Side-chain swaps in a minibinder against a cupin domain

A binder at this site has to cover aromatic and aliphatic side chains that lie among charged and polar groups, and burying a polar group is costly unless a new partner replaces the water it loses. The target is a cupin domain-containing protein from the Bacteroidota/Chlorobiota group, and the binder is a helical miniprotein of 66 residues. Every structure here, and every gain, loss or neutral effect, is estimated by computation rather than measured.

Target sequence: MNTFRVTRVYHDAAGESHFAEDEYPLTDKGAIGSLSEQVQVKSLIFRTVPPTYDFDFHNAPQKQFIVLLDGSIEIETSLGEKRVFNAGEVIKVEDTEGKGHRTRNLIPVTRHSVFITYE

Starting binder: QTEAERARRYFARQKAMARRRLREAKRNGASPDKIAFLRQQLSKVERAEREFRNGGDTSAAYIFFA

This is the structural model for those sequences.
């Protein structure tokens, strides 16, 4: 099955943060490519991030997708798992409570991203 | 719950977390670099909270965190 995979950062009932994989099925639409079902969202925020960005553990302020337009980041969950995300990736961040996650730039450049809030 | 109420709870939670992490790091004898990093984290949260309180702008939460 053709899917678009998005890594999700979430918190469990005990307050630990984790990575999971969400898969959005893609339906073939011929010449226009393959499309997921529509995803309802609330707002869009354009953002630049300083080259030296390194934030200790914090919660997502709201459930949101993050589209990385350039640069590279590392996200660390509360039990120590780390993952790297590069330009072109989409991340779903929803750990609005609990111990949170840490995010730091891996490449020391001003980076550009789009936040898309949902729920 | 309004956006303003959500933002107030968010900043309170982040501030408490940053304070706790700094306090625990000092108690455990963490390196000067780690202490400085955690002080910077707390300062960033406090600045974002002040901007929210002074201007009522909930977008301040998105400037410093993701």
């Amino acid at each position: 099955m053709n899917t678009f995979r998005v890594t999700r950062v979430y918190h469990d009932a005990a307050g630990e943060s984790h990575f999971a994989e969400d898969e959005y099925p893609l339906t073939d639409k011929g010449a226009i490519g393959s499309l997921s079902e529509q995803v309802q969202v609330k707002s869009l925020i354009f953002r630049t991030v300083p080259p030296t960005y390194d934030f200790d553990f914090h919660n997502a302020p709201q459930k949101q997708f993050i589209v990385l337009l350039d640069g590279s980041i590392e996200i660390e969950t509360s039990l120590g798992e780390k993952r790297v995300f590069n330009a072109g990736e989409v991340i779903k961040v929803e750990d609005t409570e609990g111990k949170g996650h840490r995010t730091r730039n891996l490449i020391p450049v001003t980076r550009h991203s789009v936040f898309i809030t949902y729920e | 719950q309004t956006e303003a109420e959500r933002a107030r709870r968010y900043f309170a939670r982040q501030k408490a977390m940053a304070r706790r992490r700094l306090r625990e790091a000092k108690r455990n004898g963490a390196s000067p670099d780690k202490i400085a990093f955690l002080r910077q984290q707390l300062s960033k949260v406090e600045r974002a909270e002040r901007e929210f309180r002074n201007g009522g702008d909930t977008s301040a939460a998105y400037i410093f965190f993701a």

Each round applies swaps to the incumbent, the best binder so far, and is judged against it.

1. M17S, F37D and Y62T alter one position in each helix. M17 rests on target F57 and K99, F37 on target D54, D56 and R102, and Y62 on target I45, P61 and Q62, hydrogen-bonding to the last. Predicted affinity decreases. S17 and D37 make no lasting contact, while T62 keeps target I45 and the hydrogen bond. Lost packing is a likely cause, though the swaps cannot be separated.

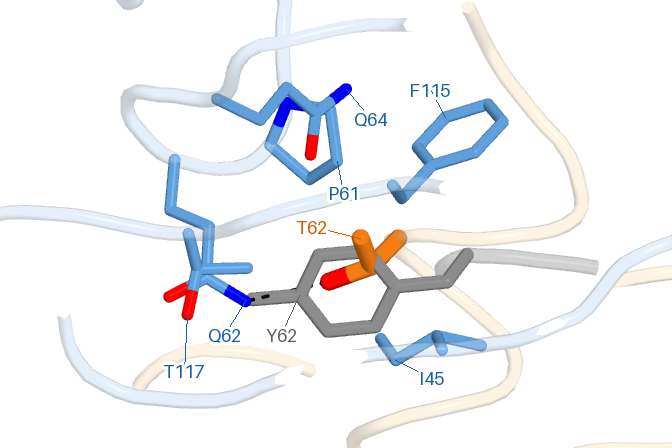
Y62T among target I45, P61, Q62 and F115, with the old side chain gray, the new one orange and target residues blue. Throughout, dashed lines are the polar contacts of just the one model drawn; the text counts only contacts that most of the models share.

2. Y10A and M17E in helix 1 accompany F65A in the C-terminal tail. Y10 lies against target N59 and P61 and hydrogen-bonds to the N59 backbone, M17 touches target F57 and K99, and F65 meets target F55 and H58. The modelled interaction gets much weaker. The variant cannot be placed reliably, perhaps because so much aromatic surface is gone.

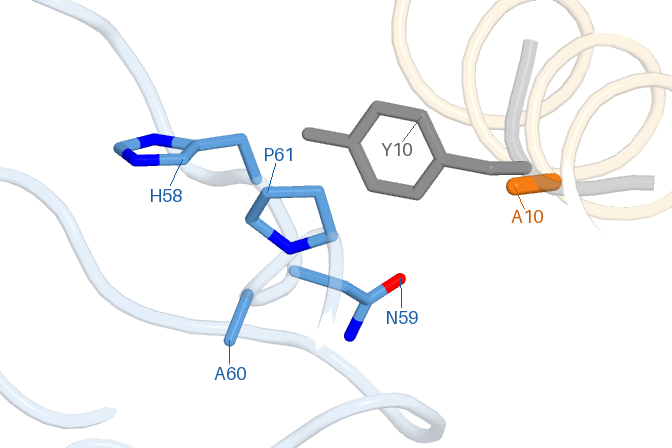
Y10A, overlaid on the incumbent's pose, near target N59 and P61.

3. K44L in helix 2 and F64L in helix 3 replace residues touching target F55, while Y62H replaces the ring on target I45, P61 and Q62. The set is predicted to be tolerated, with essentially no change, and is not kept. L44 still meets target F55, H62 only grazes the surface, and the L64 backbone bonds to target Y53, possibly offsetting lost packing.

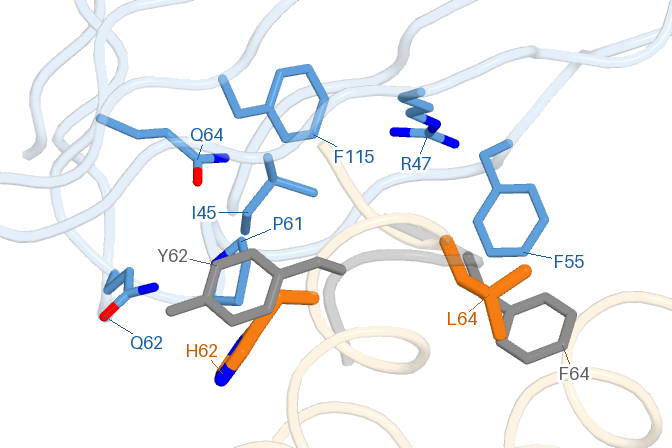
Y62H and F64L with target I45, F55, P61 and Q62.

4. R21M replaces a helix 1 arginine that forms a salt bridge with target D56 and leans on target F57. Predicted affinity falls sharply. Methionine keeps the ring contact but cannot pair with the carboxylate, which suggests that charge matters here.

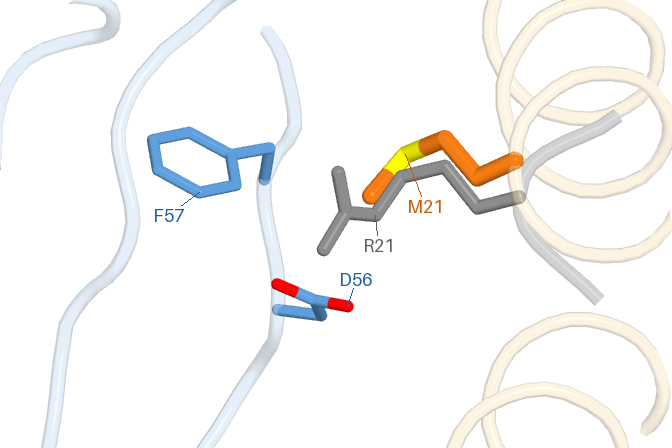
R21M beside target D56 and F57.

5. The swaps are R13Q, F37L and L38F. R13 in helix 1 bonds to the target T96 backbone; in helix 2, F37 covers target D54, D56 and R102, and L38 also touches D56. The combination is predicted to be severely damaging. Q13 keeps its bond and adds target N59, but L37 loses steady contact and F38 only brushes target D56, pointing to helix 2 as the likelier cause.

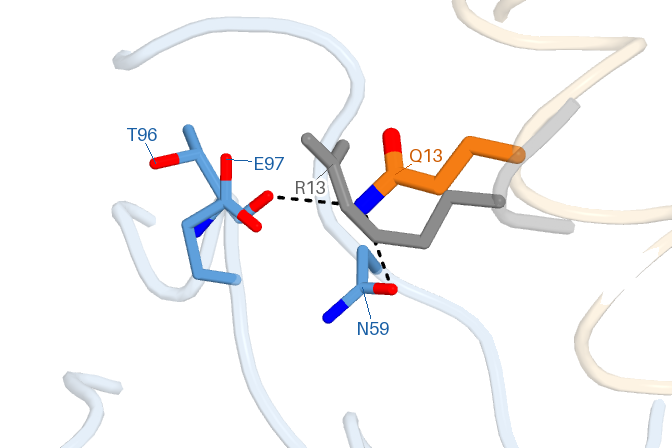
R13Q near target N59, T96 and E97.

6. F65E puts a carboxylate in place of the tail ring lying on target F55 and H58. Predicted affinity increases, and this variant becomes the incumbent. E65 hydrogen-bonds to target H58 and H101, touches target P61 and F115, and bonds through its backbone to target R47. The histidines probably reward a hydrogen-bond acceptor more than a nonpolar ring.

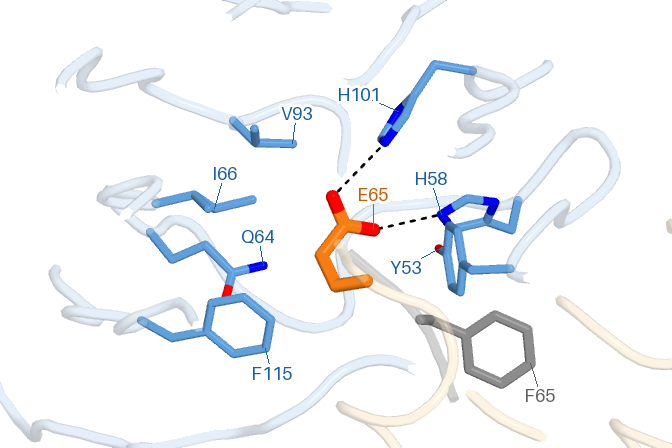
F65E among target H58, I66, H101 and F115.

7. Q41N, Y62F and F64L each trim a side chain. Q41 in helix 2 bonds to the target D56 backbone, Y62 now spans target I45, P61, Q64, F115 and T117 while bonding to target Q62, and F64 lies on target F55 and H58. The modelled interaction gets stronger, and all three swaps are carried forward. N41 keeps its bond and reaches target F55, F62 packs broadly without the hydroxyl, and L64 retains backbone bonds to target Y53 and H58. The contacts do not single out a cause.

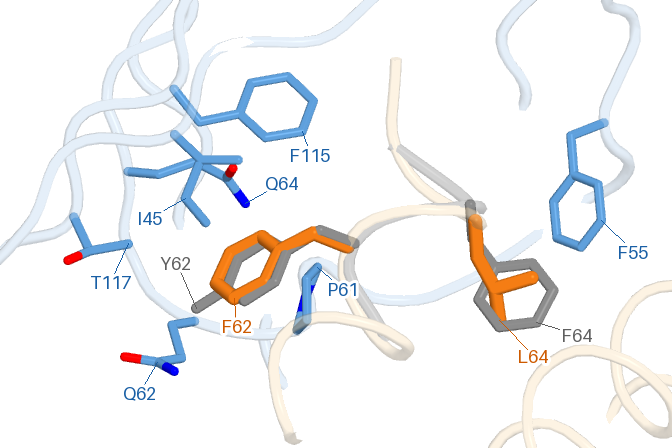
Y62F and F64L with target I45, F55, P61 and F115.

8. F37Y, F62Q and I63L come together. F37 covers target D54, D56 and R102, F62 occupies the patch around target I45, P61 and F115, and the I63 backbone bonds to target R47. The set is predicted to be advantageous and passes into the incumbent. Y37 hydrogen-bonds to target D54, R102 and the D56 backbone; binder Q62 keeps much of the packing and bonds to target Q64; L63 preserves the backbone link. Adding hydrogen bonds while still covering the surface plausibly explains the joint gain.

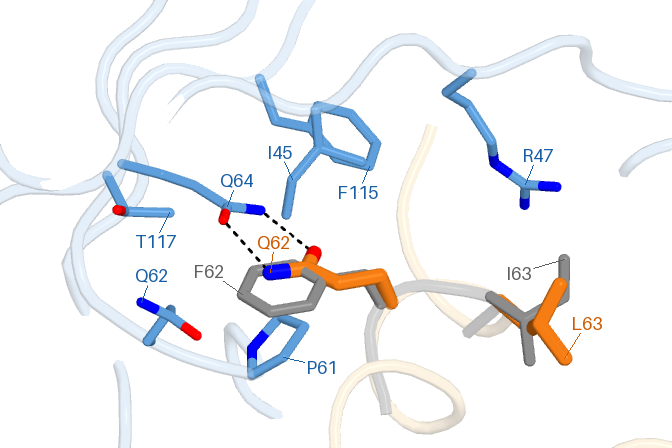
F62Q and I63L near target I45, R47, Q64 and F115.

9. Y37Q, L38K and E65L replace the tyrosine bonded to target D54 and R102, the leucine on target D56, and the glutamate bonded to target H58 and H101. A large decrease in predicted affinity follows. Q37 and L65 scarcely reach the target, and K38 gains a salt bridge to target D56 as binder R21 loses its own. The exchanged bridge apparently cannot make up for the missing hydrogen bonds.

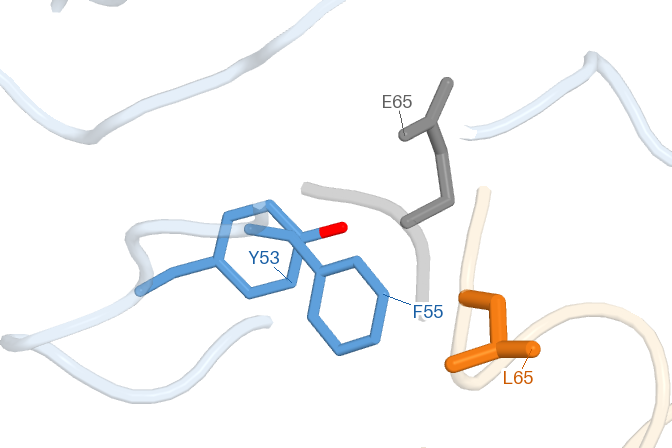
E65L near target Y53 and F55, with the incumbent overlaid on the variant's pose.

10. Q62I replaces the helix 3 glutamine that bonds to target Q64 and lies on target I45, P61 and F115. Predicted affinity falls. Of these partners I62 keeps only F115, though its backbone bonds to target R47. A branched side chain with no amide seems to fit this partly polar patch less well.

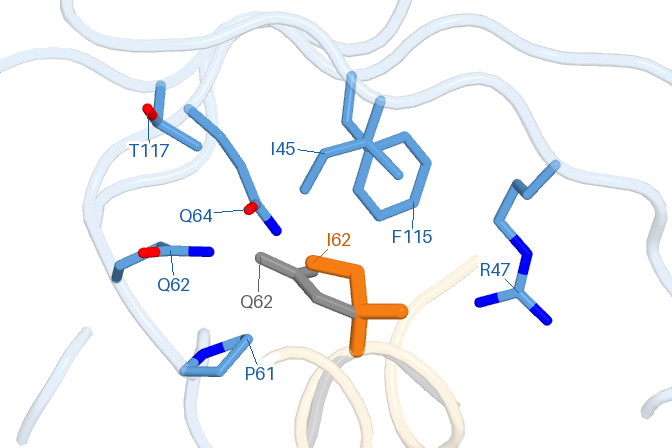
Q62I among target I45, P61, Q64 and F115.

11. This round combines Y10R, M17R and K44G. Y10 sits on target N59 and P61, M17 on target F57 and K99, and K44 on target F55 while bonding to the target D54 backbone. The swaps are predicted to be highly damaging. No dependable pose emerges, so repulsion near target K99 and a helix loosened by glycine remain conjectures.

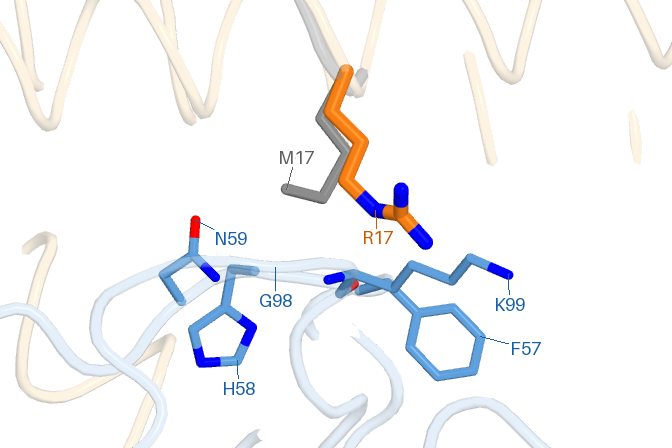
M17R, overlaid on the incumbent's pose, near target F57 and K99.

12. A61S adds a hydroxyl to a helix 3 alanine that just grazes target P61. The modelled interaction gets weaker. S61 is equally peripheral, and binder A66 loses its backbone bond to target Y53. Local contacts offer no clear explanation, although serine generally favors helices less than alanine does.

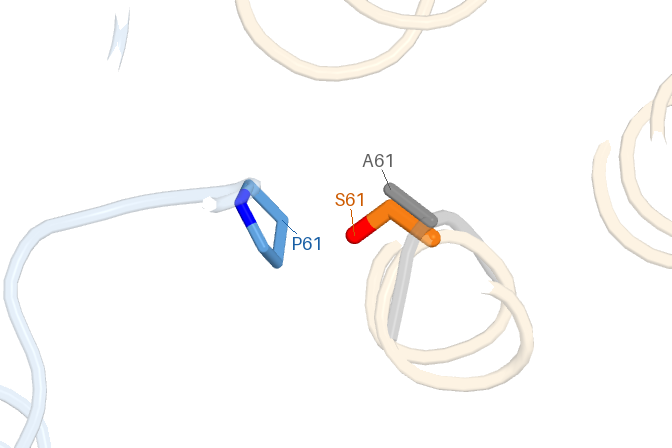
A61S beside target P61.

13. L64Y enlarges a residue that rests on target F55 and H58 and bonds through its backbone to target Y53 and H58. Predicted affinity decreases steeply. Y64 retains only the contact with target F55, and binder A66 loses its bond to target S113. The bulkier ring may push the binder's C-terminal backbone out of position.

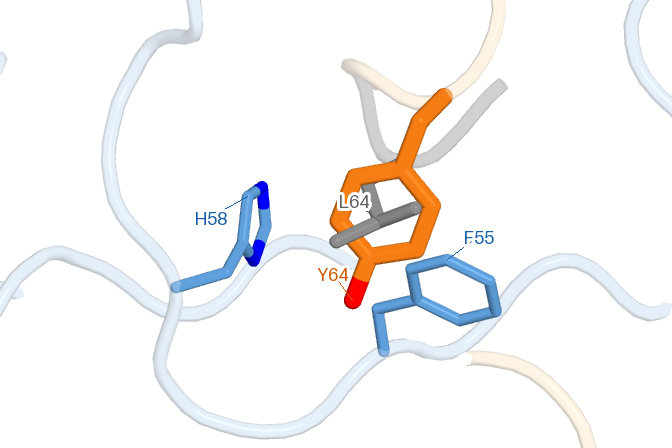
L64Y beside target F55 and H58.

14. E65F restores the original ring where glutamate bonds to target H58 and H101. The reversal is predicted to be damaging. F65 returns to target F55 and H58 without those bonds, supporting the inference from round 6.

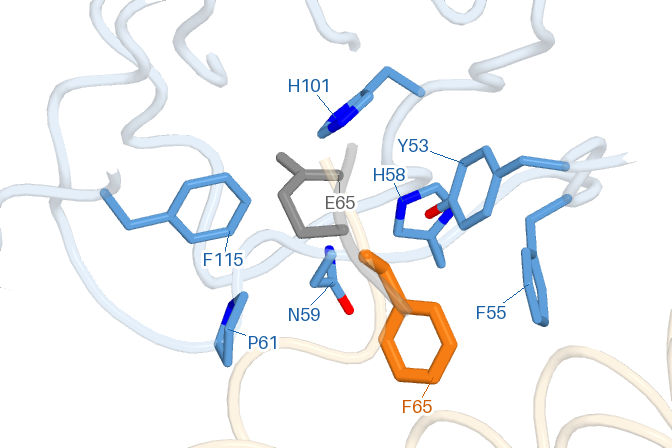
E65F among target F55, H58, H101 and F115.

15. Y37H, K44H and L64V change residues along one target loop: Y37 bonds to its D54 and D56 as well as to target R102, while K44 and L64 both touch its F55. Predicted affinity falls. H37 reaches only target D54, H44 loses the bond to that residue's backbone, and V64 loses its backbone bond to target H58. Much of the packing survives, so the missing hydrogen bonds are the likelier cause.

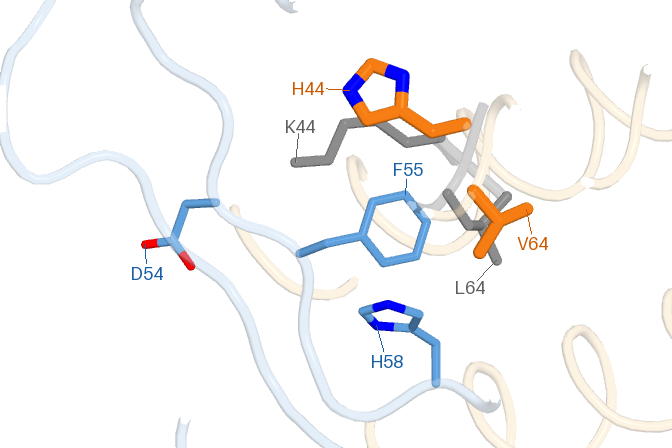
L64V and K44H with target D54, F55 and H58.

16. A66Q lengthens the terminal alanine, which touches target Y53 and T103 and bonds through its backbone to target Y53, R111 and S113. The modelled interaction gets far weaker. The glutamine side chain reaches target I73 and R111, but the backbone bonds to target R111 and S113 disappear. A small residue probably lets the chain end seat more closely.

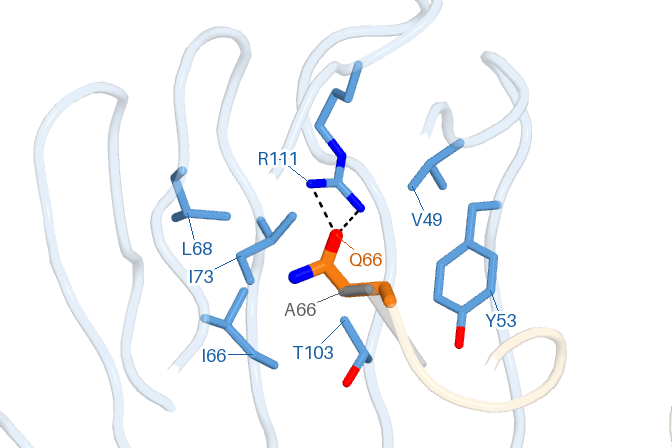
A66Q among target Y53, I73, T103 and R111.

17. V45S changes a helix 2 residue that skims target F55, while Q62N and E65D shorten the side chains bonded to target Q64 and to target H58 and H101, respectively. Predicted affinity decreases. Those hydrogen bonds persist, but N62 no longer rests on target I45 and P61, nor D65 on target I66 and F115. Length therefore seems to matter alongside polarity, though no swap is isolated.

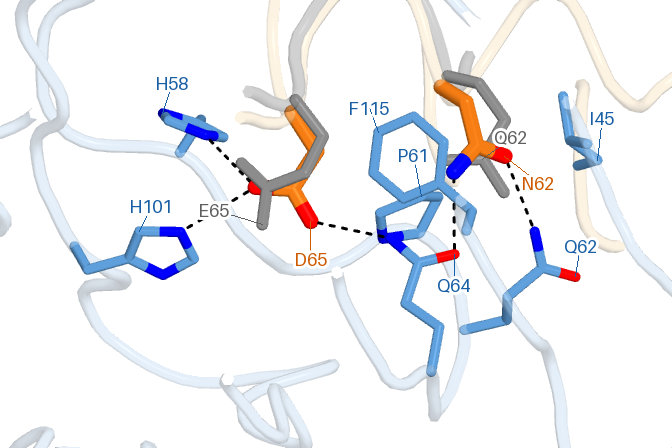
E65D and Q62N with target H58, Q64, H101 and F115.

18. Y10E and Q14N replace helix 1 residues bonded to target N59, and N41H replaces the asparagine bonded to the target D56 backbone. Predicted affinity falls a long way. The model settles on no trustworthy arrangement, so a disrupted hold on target N59 is only a possible reason.

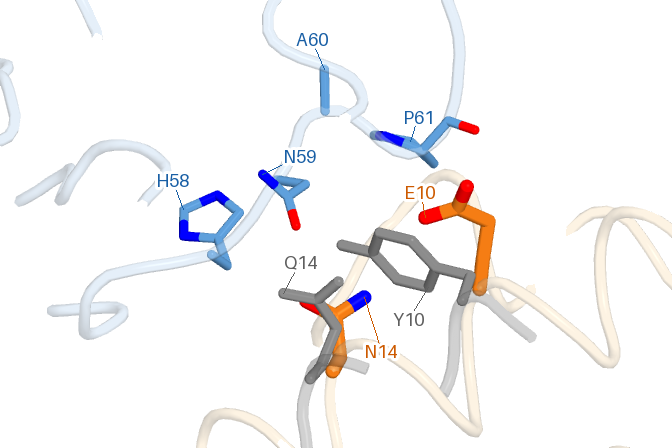
Y10E and Q14N, overlaid on the incumbent's pose, near target N59 and P61.

The best design is the incumbent from round 8, with a predicted affinity far above that of the start. It carries F37Y, Q41N, Y62Q, I63L, F64L and F65E.

Final binder: QTEAERARRYFARQKAMARRRLREAKRNGASPDKIAYLRQNLSKVERAEREFRNGGDTSAAQLLEA

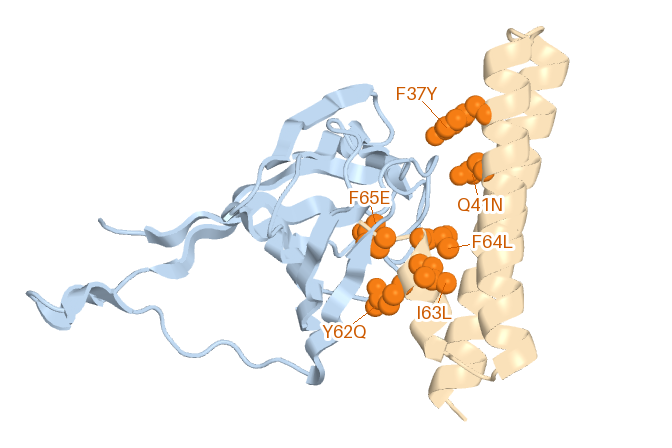
The final complex, with the target pale blue, the binder pale orange and side chains that differ from the start as orange spheres.

The predictions favor a binder whose C-terminal segment combines packing with hydrogen bonds. The clearest preference is for glutamate at 65, facing target H58 and H101. Glutamine at 62 reaches target Q64 while covering nearby nonpolar surface, and leucine at 64 and alanine at 66 appear to leave the backbone well placed to bond. Single swaps argue against serine for alanine at 61, isoleucine at 62, tyrosine at 64, phenylalanine at 65 and glutamine at 66.

On the first two helices, the predictions favor arginine at 21, paired with target D56. Combined swaps lend less direct support to tyrosine at 37 against target D54 and R102, to L38, N41 and K44 along target D54 to D56, to Y10 and Q14 around target N59, and to M17 on target F57. Changes that give up the salt bridge, shorten the polar side chains at 62 and 65, or add bulk at the expense of backbone hydrogen bonds are expected to weaken binding.